User: Which surface of the target does this minibinder cover? The target is a NO VEIN C-terminal domain-containing protein from Bacillota.

Target sequence: MSNYSEKEIIAVAIKLLEESGAMTTTELKEALFEEMNPTGNDLGKNKNRTDTKFDQKVRNMVSHRENNELLKYCEYQKVGRNGVLRSKSLSKTQIDEVETQEVQERKRKKRNFRAKIVDFDEINARNKVLGQKGEEYVLQYEKERLPTELSDKVIHVAVEEGDGAGYDILSYDRSGKPKFLEVKTTTGPKYTPFYLSANEKSFLEVYKEDAEIVRVYNFNEQTGQADMYRISGKEFFDKMNVTPIAYKVTVKEE

Starting binder: MSSSSSDVSPEELEALTYGLVRYLRSKDDPAERAKRRADLEALVAKIFPGIPSEYVDALFNAETLGEGSDVLFEMVLEKRERAAR

Predicted starting complex, target first:
């Protein structure tokens, strides 16, 4: 029956990374499972999850990397939503081979993405600044309209560019029920069109009266003055014309 | 709660959002971070039974509240999708 400690898992992880040069955290988790062949308690399932207690120990090893021995022997780099661990003891040849294949593919993808983003990037940077100012306007409005106990609970959620999902502000109605606000800002007049991502549209569909679009319009960038209207997810699709303008294309899993 | 087992209520999403905030703010205190991670893991397990581990990994790899909040909503959508199958 196995009950591996985090220290024992780290020791094997370092060996595997020295042999392979580099692994994603997913690859490492699979390799550790194969190498250590956990049994008994380590095969126990976490309640309401598909992974094992051993899998959780591997996640803890990576999550606690700043405070355990892992980074003494390898480097960690977040790539997208995943991590890559690289052995510090890689030979020059292994580094060159891994770097040539994986890094060239990443550099090519990053270069294509960056060329696309540089053309779009200046427009998005201007729109991002305007959007942040509009969010700050609404954040202040929400904090002023609510009693102190609720006002102190209002959270400004930073939204990444691109395929962001969710909402910009966690706020409340006067009864203390959560309201999820998505802010859409323009310097233009009230009826200036705005865009939704698929996830923003889904958020309104899922949360209905608990989600709102707050449209900030006539925004004066020099004074910070603006007008606004609000529309709940419950009413949104009855009152707004929504026309698809783009589709996300992915390869099917088969 | 009025929502079915396939939905994540507004109160559940609020709790997840605060759990994420506390986790992110604890990055410089190992004991606090372990506690906040365990608390959020428990909440995730309760709200998202059977969620693929890739979502959990992405959530705990998030570096900003916005990034993590995006993952949380993707988990909400995944739960709805699985219930509809």
């Amino acid at each position: 029956m196995s009950n591996y400690s985090e220290k024992e898992i780290i020791a094997v992880a370092i060996k595997l990374l020295e042999e392979s040069g580099a692994m994603t955290t997913t690859e490492l988790k699979e390799a550790l499972f194969e190498e250590m062949n956990p049994t008994g308690n380590d095969l126990g399932k976490n309640k309401n999850r598909t992974d094992t207690k051993f899998d959780q120990k591997v996640r803890n090893m990576v999550s606690h990397r700043e405070n355990n021995e892992l980074l003494k022997y390898c480097e960690y780099q977040k790539v997208g939503r995943n991590g890559v661990l690289r052995s510090k003891s890689l030979s020059k040849t292994q580094i060159d081979e891994v770097e040539t294949q994986e890094v060239q593919e990443r550099k090519r993808k990053k270069r294509n993405f960056r060329a696309k983003i540089v053309d779009f990037d200046e427009i998005n940077a201007r729109n991002k600044v305007l959007g942040q100012k509009g969010e700050e306007y609404v954040l202040q409005y929400e904090k002023e309209r609510l009693p102190t106990e609720l006002s102190d609970k209002v959270i400004h959620v930073a939204v990444e560019e691109g395929d962001g999902a969710g909402y910009d502000i966690l706020s409340y109605d006067r009864s203390g029920k959560p309201k999820f606000l998505e802010v859409k800002t323009t310097t233009g007049p009230k009826y200036t069109p705005f865009y939704l991502s698929a996830n923003e549209k889904s958020f309104l569909e899922v949360y209905k009266e608990d989600a709102e679009i707050v449209r900030v319009y006539n925004f004066n960038e020099q004074t910070g003055q603006a007008d606004m209207y609000r529309i709940s997810g419950k009413e949104f699709f009855d009152k707004m014309n929504v026309t698809p303008i783009a589709y996300k294309v992915t390869v099917k899993e088969e | 709660m009025s929502s079915s087992s396939s939905d994540v209520s507004p109160e559940e999403l609020e709790a997840l959002t605060y759990g994420l905030v506390r986790y992110l703010r604890s990055k410089d205190d190992p004991a606090e971070r372990a506690k906040r991670r365990a608390d959020l893991e428990a909440l995730v397990a309760k709200i998202f039974p059977g969620i693929p581990s890739e979502y959990v990994d992405a959530l705990f790899n998030a570096e900003t509240l916005g990034e993590g909040s995006d993952v949380l909503f993707e988990m909400v959508l995944e739960k709805r999708e699985r219930a509809a199958r």

Model: The binder's first and fourth helices lie against a patch of strands, helices and loops. Its aromatic residues include Tyr167, Phe180, Phe203 and Tyr207, with charged Lys153 and Glu160 also on this surface. Below, residues numbered above 150 are the target's, and the rest are the binder's. All structures and outcomes come from a prediction model, so real binding may differ.

User: What happens with leucine in place of Val8 and tryptophan in place of Pro10?

Model: The predicted effect is strongly negative. In the starting design, Val8's backbone hydrogen-bonds to Tyr207, while Pro10, in the first helix, rests against Pro178, Phe180, Tyr207 and Asp210. The candidate cannot be placed reliably on the target. Tryptophan may be too bulky here, though neither edit is isolated.

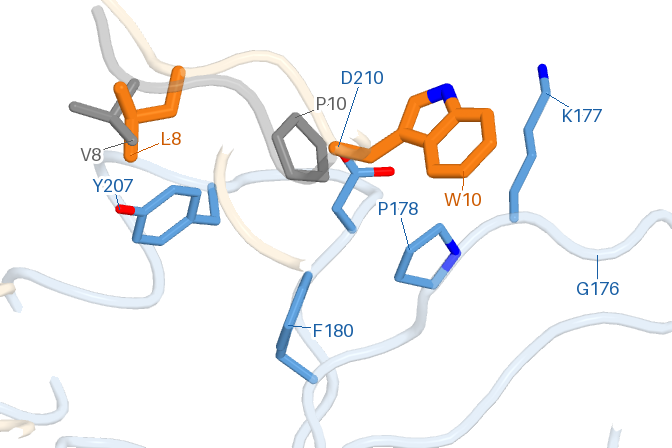
Leucine in place of Val8 and tryptophan in place of Pro10 near Pro178, Phe180 and Tyr207, with old side chains gray, new ones orange and target residues blue. These views use one predicted model apiece and draw its polar contacts as dashes; only those that persist from model to model count as bonds in the text.

User: How about phenylalanine in place of Leu13, alanine in place of Lys46 and arginine in place of Glu67?

Model: This candidate ranks better and becomes the running best. Phe13 keeps leucine's contacts with Phe180, Phe203 and Tyr207 and also reaches Tyr167, although Thr17 loses its hydrogen bond there. Position 46, in the second helix, has no stable contact either way, and position 67, in the fourth, gives up a salt bridge. A ring plausibly suits this aromatic cluster, but the edits share the credit.

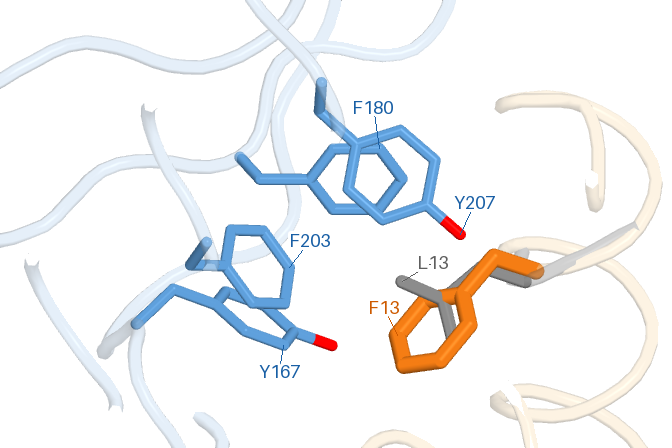
Phenylalanine in place of Leu13, among Tyr167, Phe180, Phe203 and Tyr207.

User: And arginine in place of Glu14, alanine in place of Leu65 and tyrosine in place of Arg80?

Model: Together they are predicted to diminish binding sharply. Arg14 lies against Leu170, Tyr172 and Pro178, without glutamate's salt bridge to Lys153 or hydrogen bond to Tyr172. On the fourth helix, position 65 lets go of Val157 and position 80 of Val206, and the binder shifts. Repulsion between arginine and Lys153 is one possible contributor.

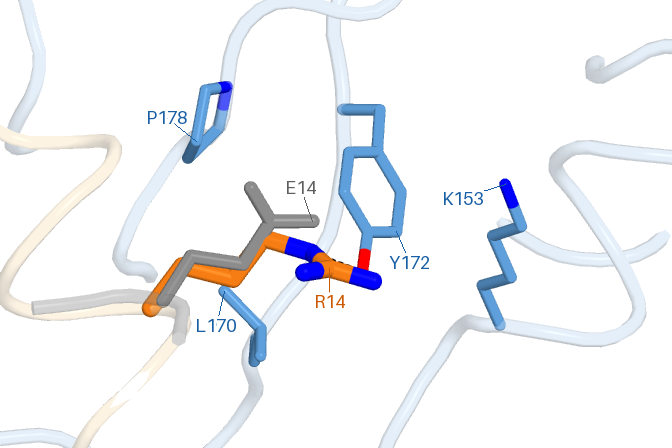
Arginine in place of Glu14, near Lys153, Leu170, Tyr172 and Pro178.

User: What about histidine in place of Tyr18 and lysine in place of Leu77?

Model: The pair is predicted to boost binding, and both edits join the running best. Like tyrosine, His18 packs against Lys153 and Ile155, and its smaller ring hydrogen-bonds to Tyr172. On the fourth helix, Leu77 only grazes Val206, whereas lysine hydrogen-bonds to Asn199. Either edit could be responsible.

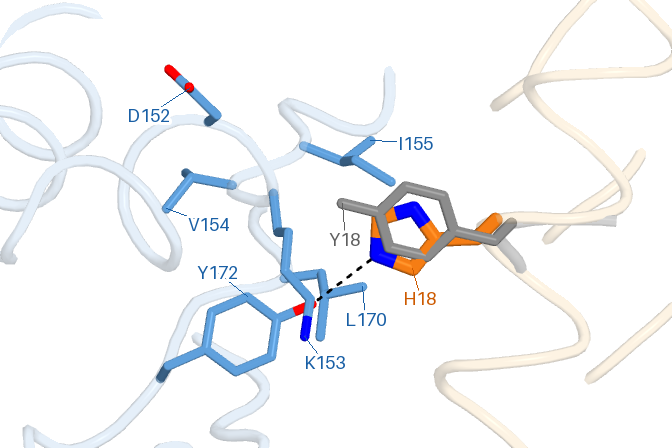
Histidine in place of Tyr18, beside Lys153, Ile155 and Tyr172.

User: What does histidine in place of Val21 do?

Model: The ranking hardly moves, so valine stays. Either side chain rests on Ile155 from the first helix, and small contact gains elsewhere bring no clear benefit.

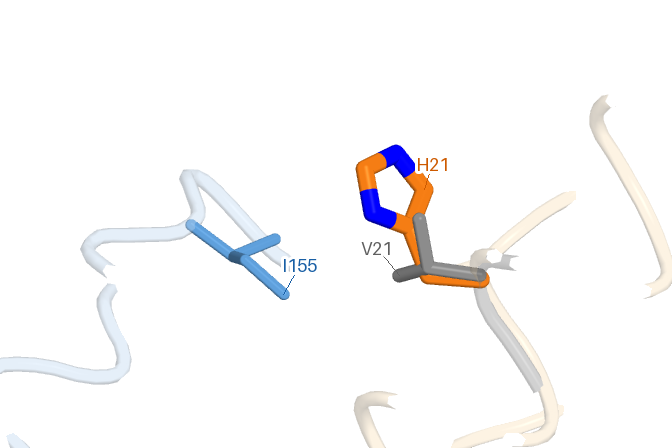
Histidine in place of Val21, next to Ile155.

User: And valine in place of Thr17?

Model: The predicted effect is neutral, and threonine remains. The two are similar in shape and both pack against Leu170, suggesting that the hydroxyl adds little in this design.

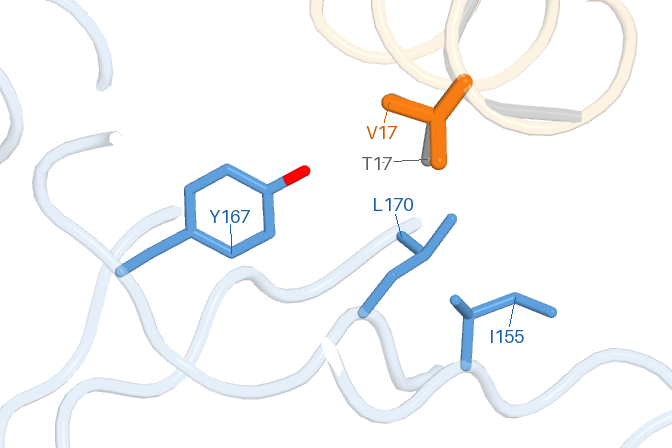
Valine in place of Thr17, near Ile155, Tyr167 and Leu170.

User: How does aspartate in place of His18 fare?

Model: It ranks worse. Histidine's packing against Lys153 and Ile155 and its hydrogen bond to Tyr172 disappear, with nothing lasting to replace them. Despite the nearby lysine's positive charge, a ring seems more useful here than a short acid.

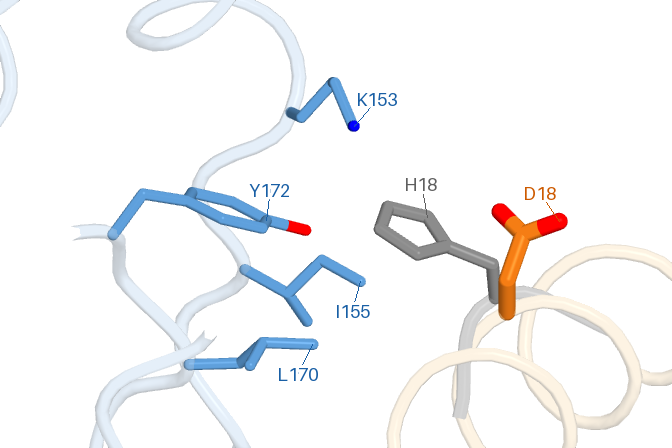
Aspartate in place of His18, near Lys153, Ile155 and Tyr172.

User: What about lysine in place of Asp70?

Model: The predicted effect is positive, making this the running best. Aspartate hydrogen-bonds to Asn199; lysine instead stretches from the fourth helix along Asp163, Gly164 and Ala165, hydrogen-bonding to Asp163's backbone. Arg67 also settles against Glu160. A long, positive side chain probably suits this acidic loop.

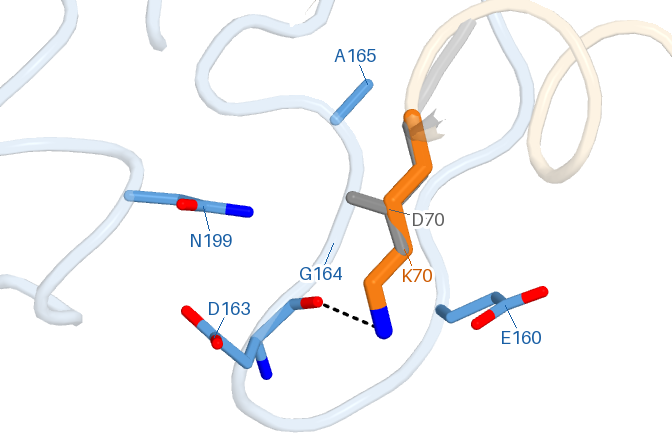
Lysine in place of Asp70, with Asp163, Gly164, Ala165 and Asn199.

User: What follows from arginine in place of Glu14, glutamate in place of Val76 and alanine in place of Lys77?

Model: The candidate ranks far worse, with no trustworthy bound arrangement. The edits remove Glu14's charge pairing with Lys153, the side chain through which Lys77 bonds to Asn199, and a valine that brushes Val206 and Tyr207. Arg14 again accompanies a large drop, which makes it a suspect, though it never appears alone.

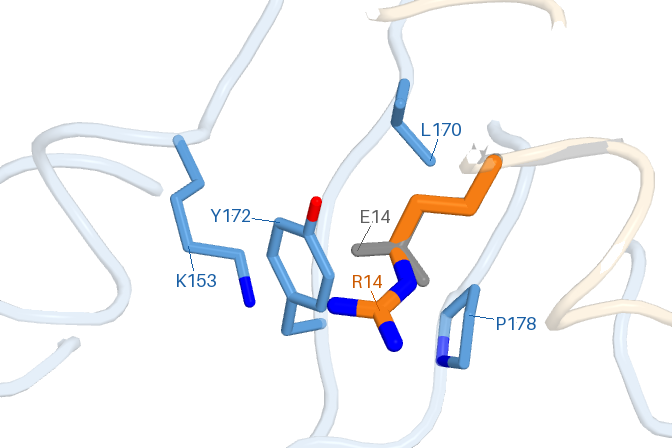
Arginine in place of Glu14, overlaid on the earlier design's pose near Lys153, Leu170, Tyr172 and Pro178.

User: And asparagine in place of Arg67?

Model: Predicted binding is essentially unchanged, so arginine stays. It forms a salt bridge with Glu160, which asparagine scarcely reaches, so that pairing appears dispensable.

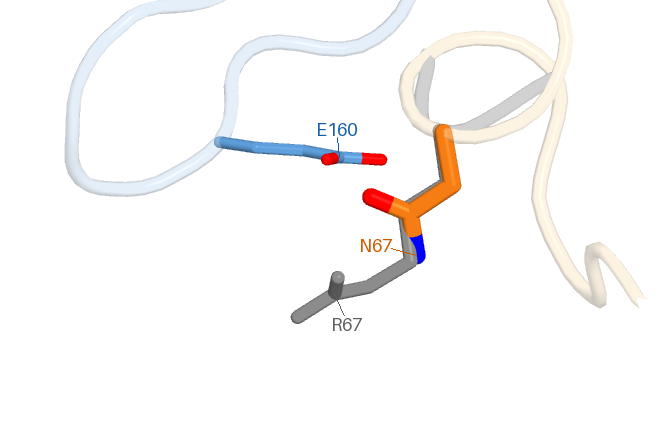
Asparagine in place of Arg67, beside Glu160.

User: How about lysine in place of Arg80?

Model: It ranks about level, and arginine is kept. Lysine retains the charge but only skims Val206, where arginine packs, and Lys70 slips off Ala165. Neither contact seems to count for much.

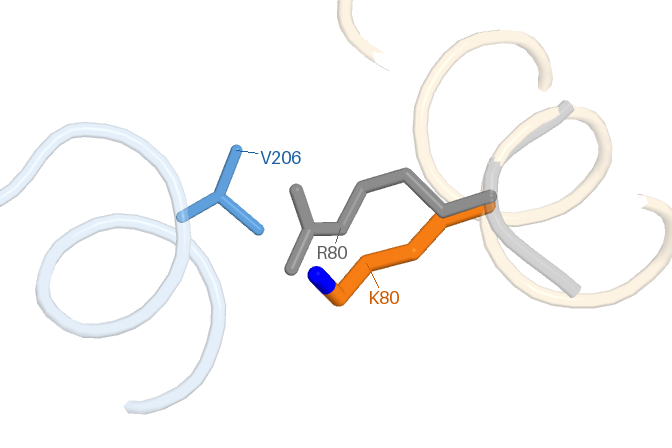
Lysine in place of Arg80, beside Val206.

User: What happens with valine in place of Ser9 and tryptophan in place of Thr17?

Model: A steep drop in binding is predicted. Position 9, in the loop before the first helix, just brushes Tyr207 either way. Trp17 reaches beyond Leu170 to Ile155, Val157, Tyr167 and Ile169, but His18 and Lys70 lose their hydrogen bonds to the target's backbone, and Arg67 leaves Glu160. The large ring may wedge its neighbours away, although valine's part is not separated.

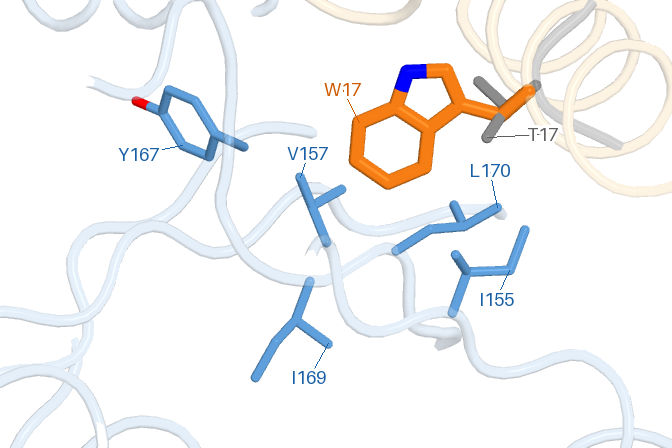
Tryptophan in place of Thr17, among Ile155, Val157, Tyr167, Ile169 and Leu170.

User: And arginine in place of Glu11 with asparagine in place of Phe73?

Model: This pair ranks much worse. Position 11 touches Pro178 with either residue. Phe73, on the fourth helix, nestles among Asn199, Ser202, Phe203, Val206 and Tyr207; asparagine keeps only Phe203 of these, while touching Ala165 and bonding to its backbone. Lost aromatic packing is the likelier cause, but the charge reversal at position 11 could contribute.

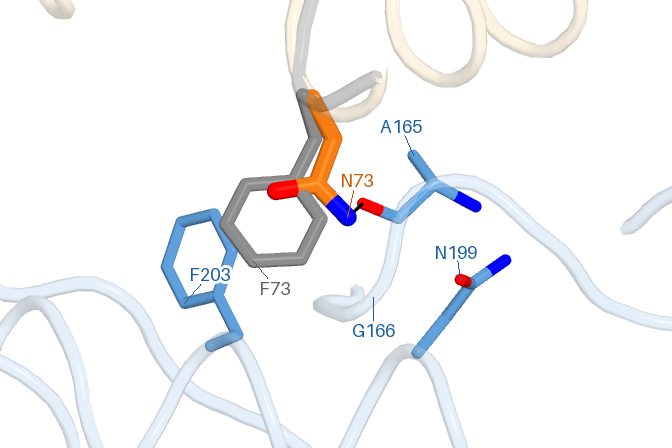
Asparagine in place of Phe73 near Ala165, Asn199 and Phe203, with the old binder overlaid on the new pose.

User: What does alanine in place of Glu14 do?

Model: The predicted effect is negligible, and glutamate stays. Alanine still touches Leu170 and Pro178 but gives up the Lys153 salt bridge and Tyr172 hydrogen bond. Losing those bonds therefore seems insufficient to explain the Arg14 candidates; arginine's bulk or charge, or the accompanying edits, may matter more.

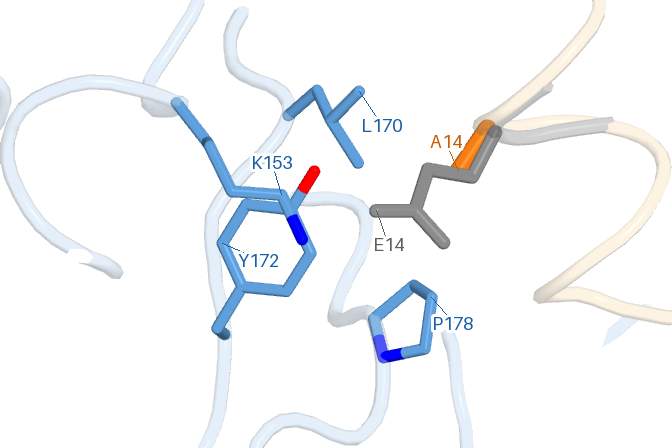
Alanine in place of Glu14, near Lys153, Leu170, Tyr172 and Pro178.

User: How about tyrosine in place of both Phe73 and Glu74?

Model: That is predicted to diminish binding. Tyr73 hydrogen-bonds to Ser202 and Phe203 but no longer packs against Asn199, Val206 or Tyr207. Position 74 stays at the fringe, near Asn199. As with asparagine, polar bonds at position 73 may be a poor trade for packing, though this edit is also not isolated.

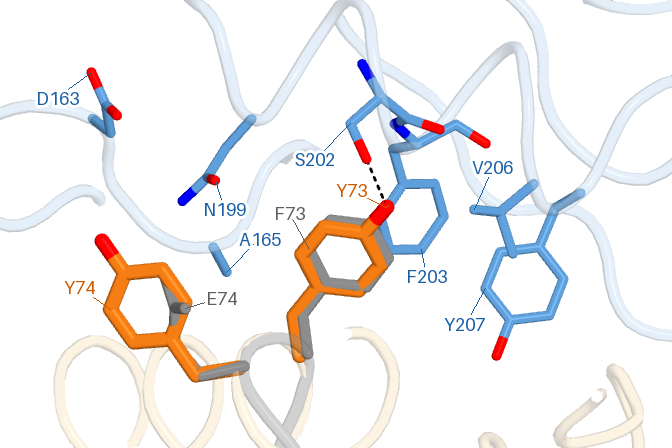
Tyrosine in place of Phe73 and Glu74, near Asp163, Asn199, Ser202, Phe203, Val206 and Tyr207.

User: And isoleucine in place of Lys77?

Model: The ranking is about the same, so lysine remains. Isoleucine loses the Asn199 hydrogen bond and merely grazes Val206. This hints that His18 mattered more in the earlier paired gain.

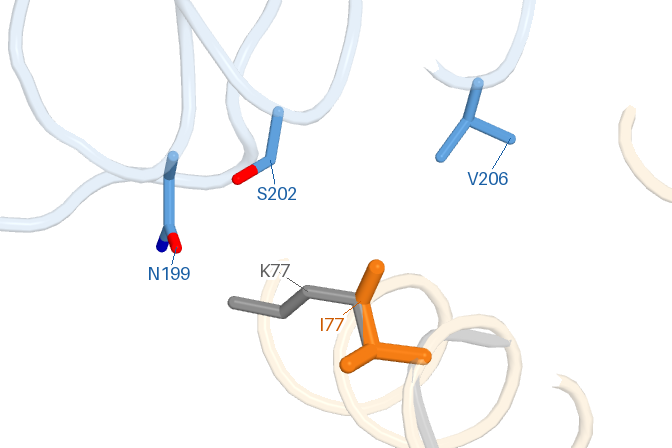
Isoleucine in place of Lys77, near Asn199, Ser202 and Val206.

User: What about tyrosine in place of Pro10?

Model: The predicted effect is negative. Tyrosine keeps Pro178 and Asp210 and adds Lys177, but loses Phe180 and Tyr207, while His18 and Lys70 lose their bonds to the target's backbone. Compact proline seems to fit better, consistent with the Trp10 candidate.

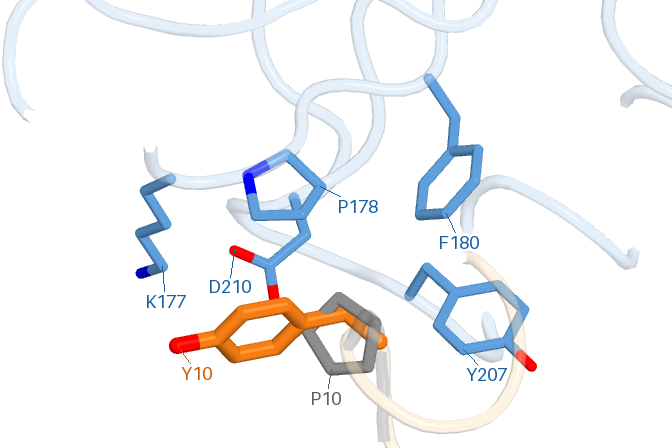
Tyrosine in place of Pro10, near Lys177, Pro178, Phe180, Tyr207 and Asp210.

User: Which design is best overall, and what does this target want?

Model: The best carries Phe13, His18, Ala46, Arg67, Lys70 and Lys77. It ranks far better than the start, with a confidently predicted interface.

Final binder: MSSSSSDVSPEEFEALTHGLVRYLRSKDDPAERAKRRADLEALVAAIFPGIPSEYVDALFNAETLGRGSKVLFEMVKEKRERAAR

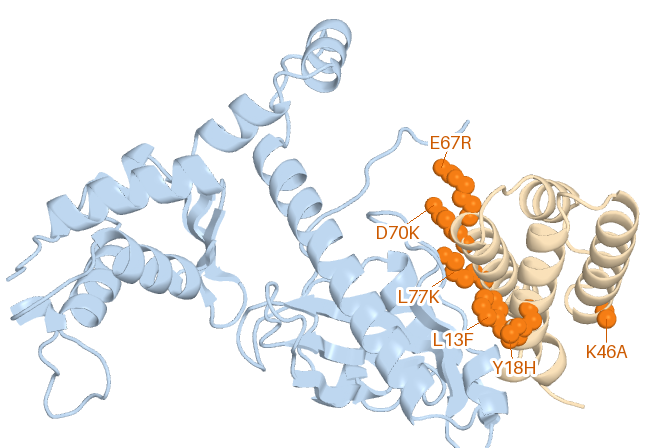
The final complex, with the target pale blue, the binder pale orange and side chains that differ from the start as orange spheres.

The predictions favor nonpolar packing on the target's aromatic cluster: compact proline at binder position 10 and phenylalanine at 13 and 73, though the evidence for both phenylalanines comes from combined edits. They also favor a ring at 18, preferably histidine, beside Lys153 and Tyr172, a small side chain at 17 against Leu170, and lysine at 70 along the acidic loop. Positions 14, 21, 67, 77 and 80 each tolerate a substitution, and the salt bridges from 14 and 67 each seem optional.

The predictions argue against tyrosine at 10 and aspartate at 18. Less certainly, because other edits accompany them, they discourage tryptophan at 10 or 17, arginine at 14, and polar groups at 73.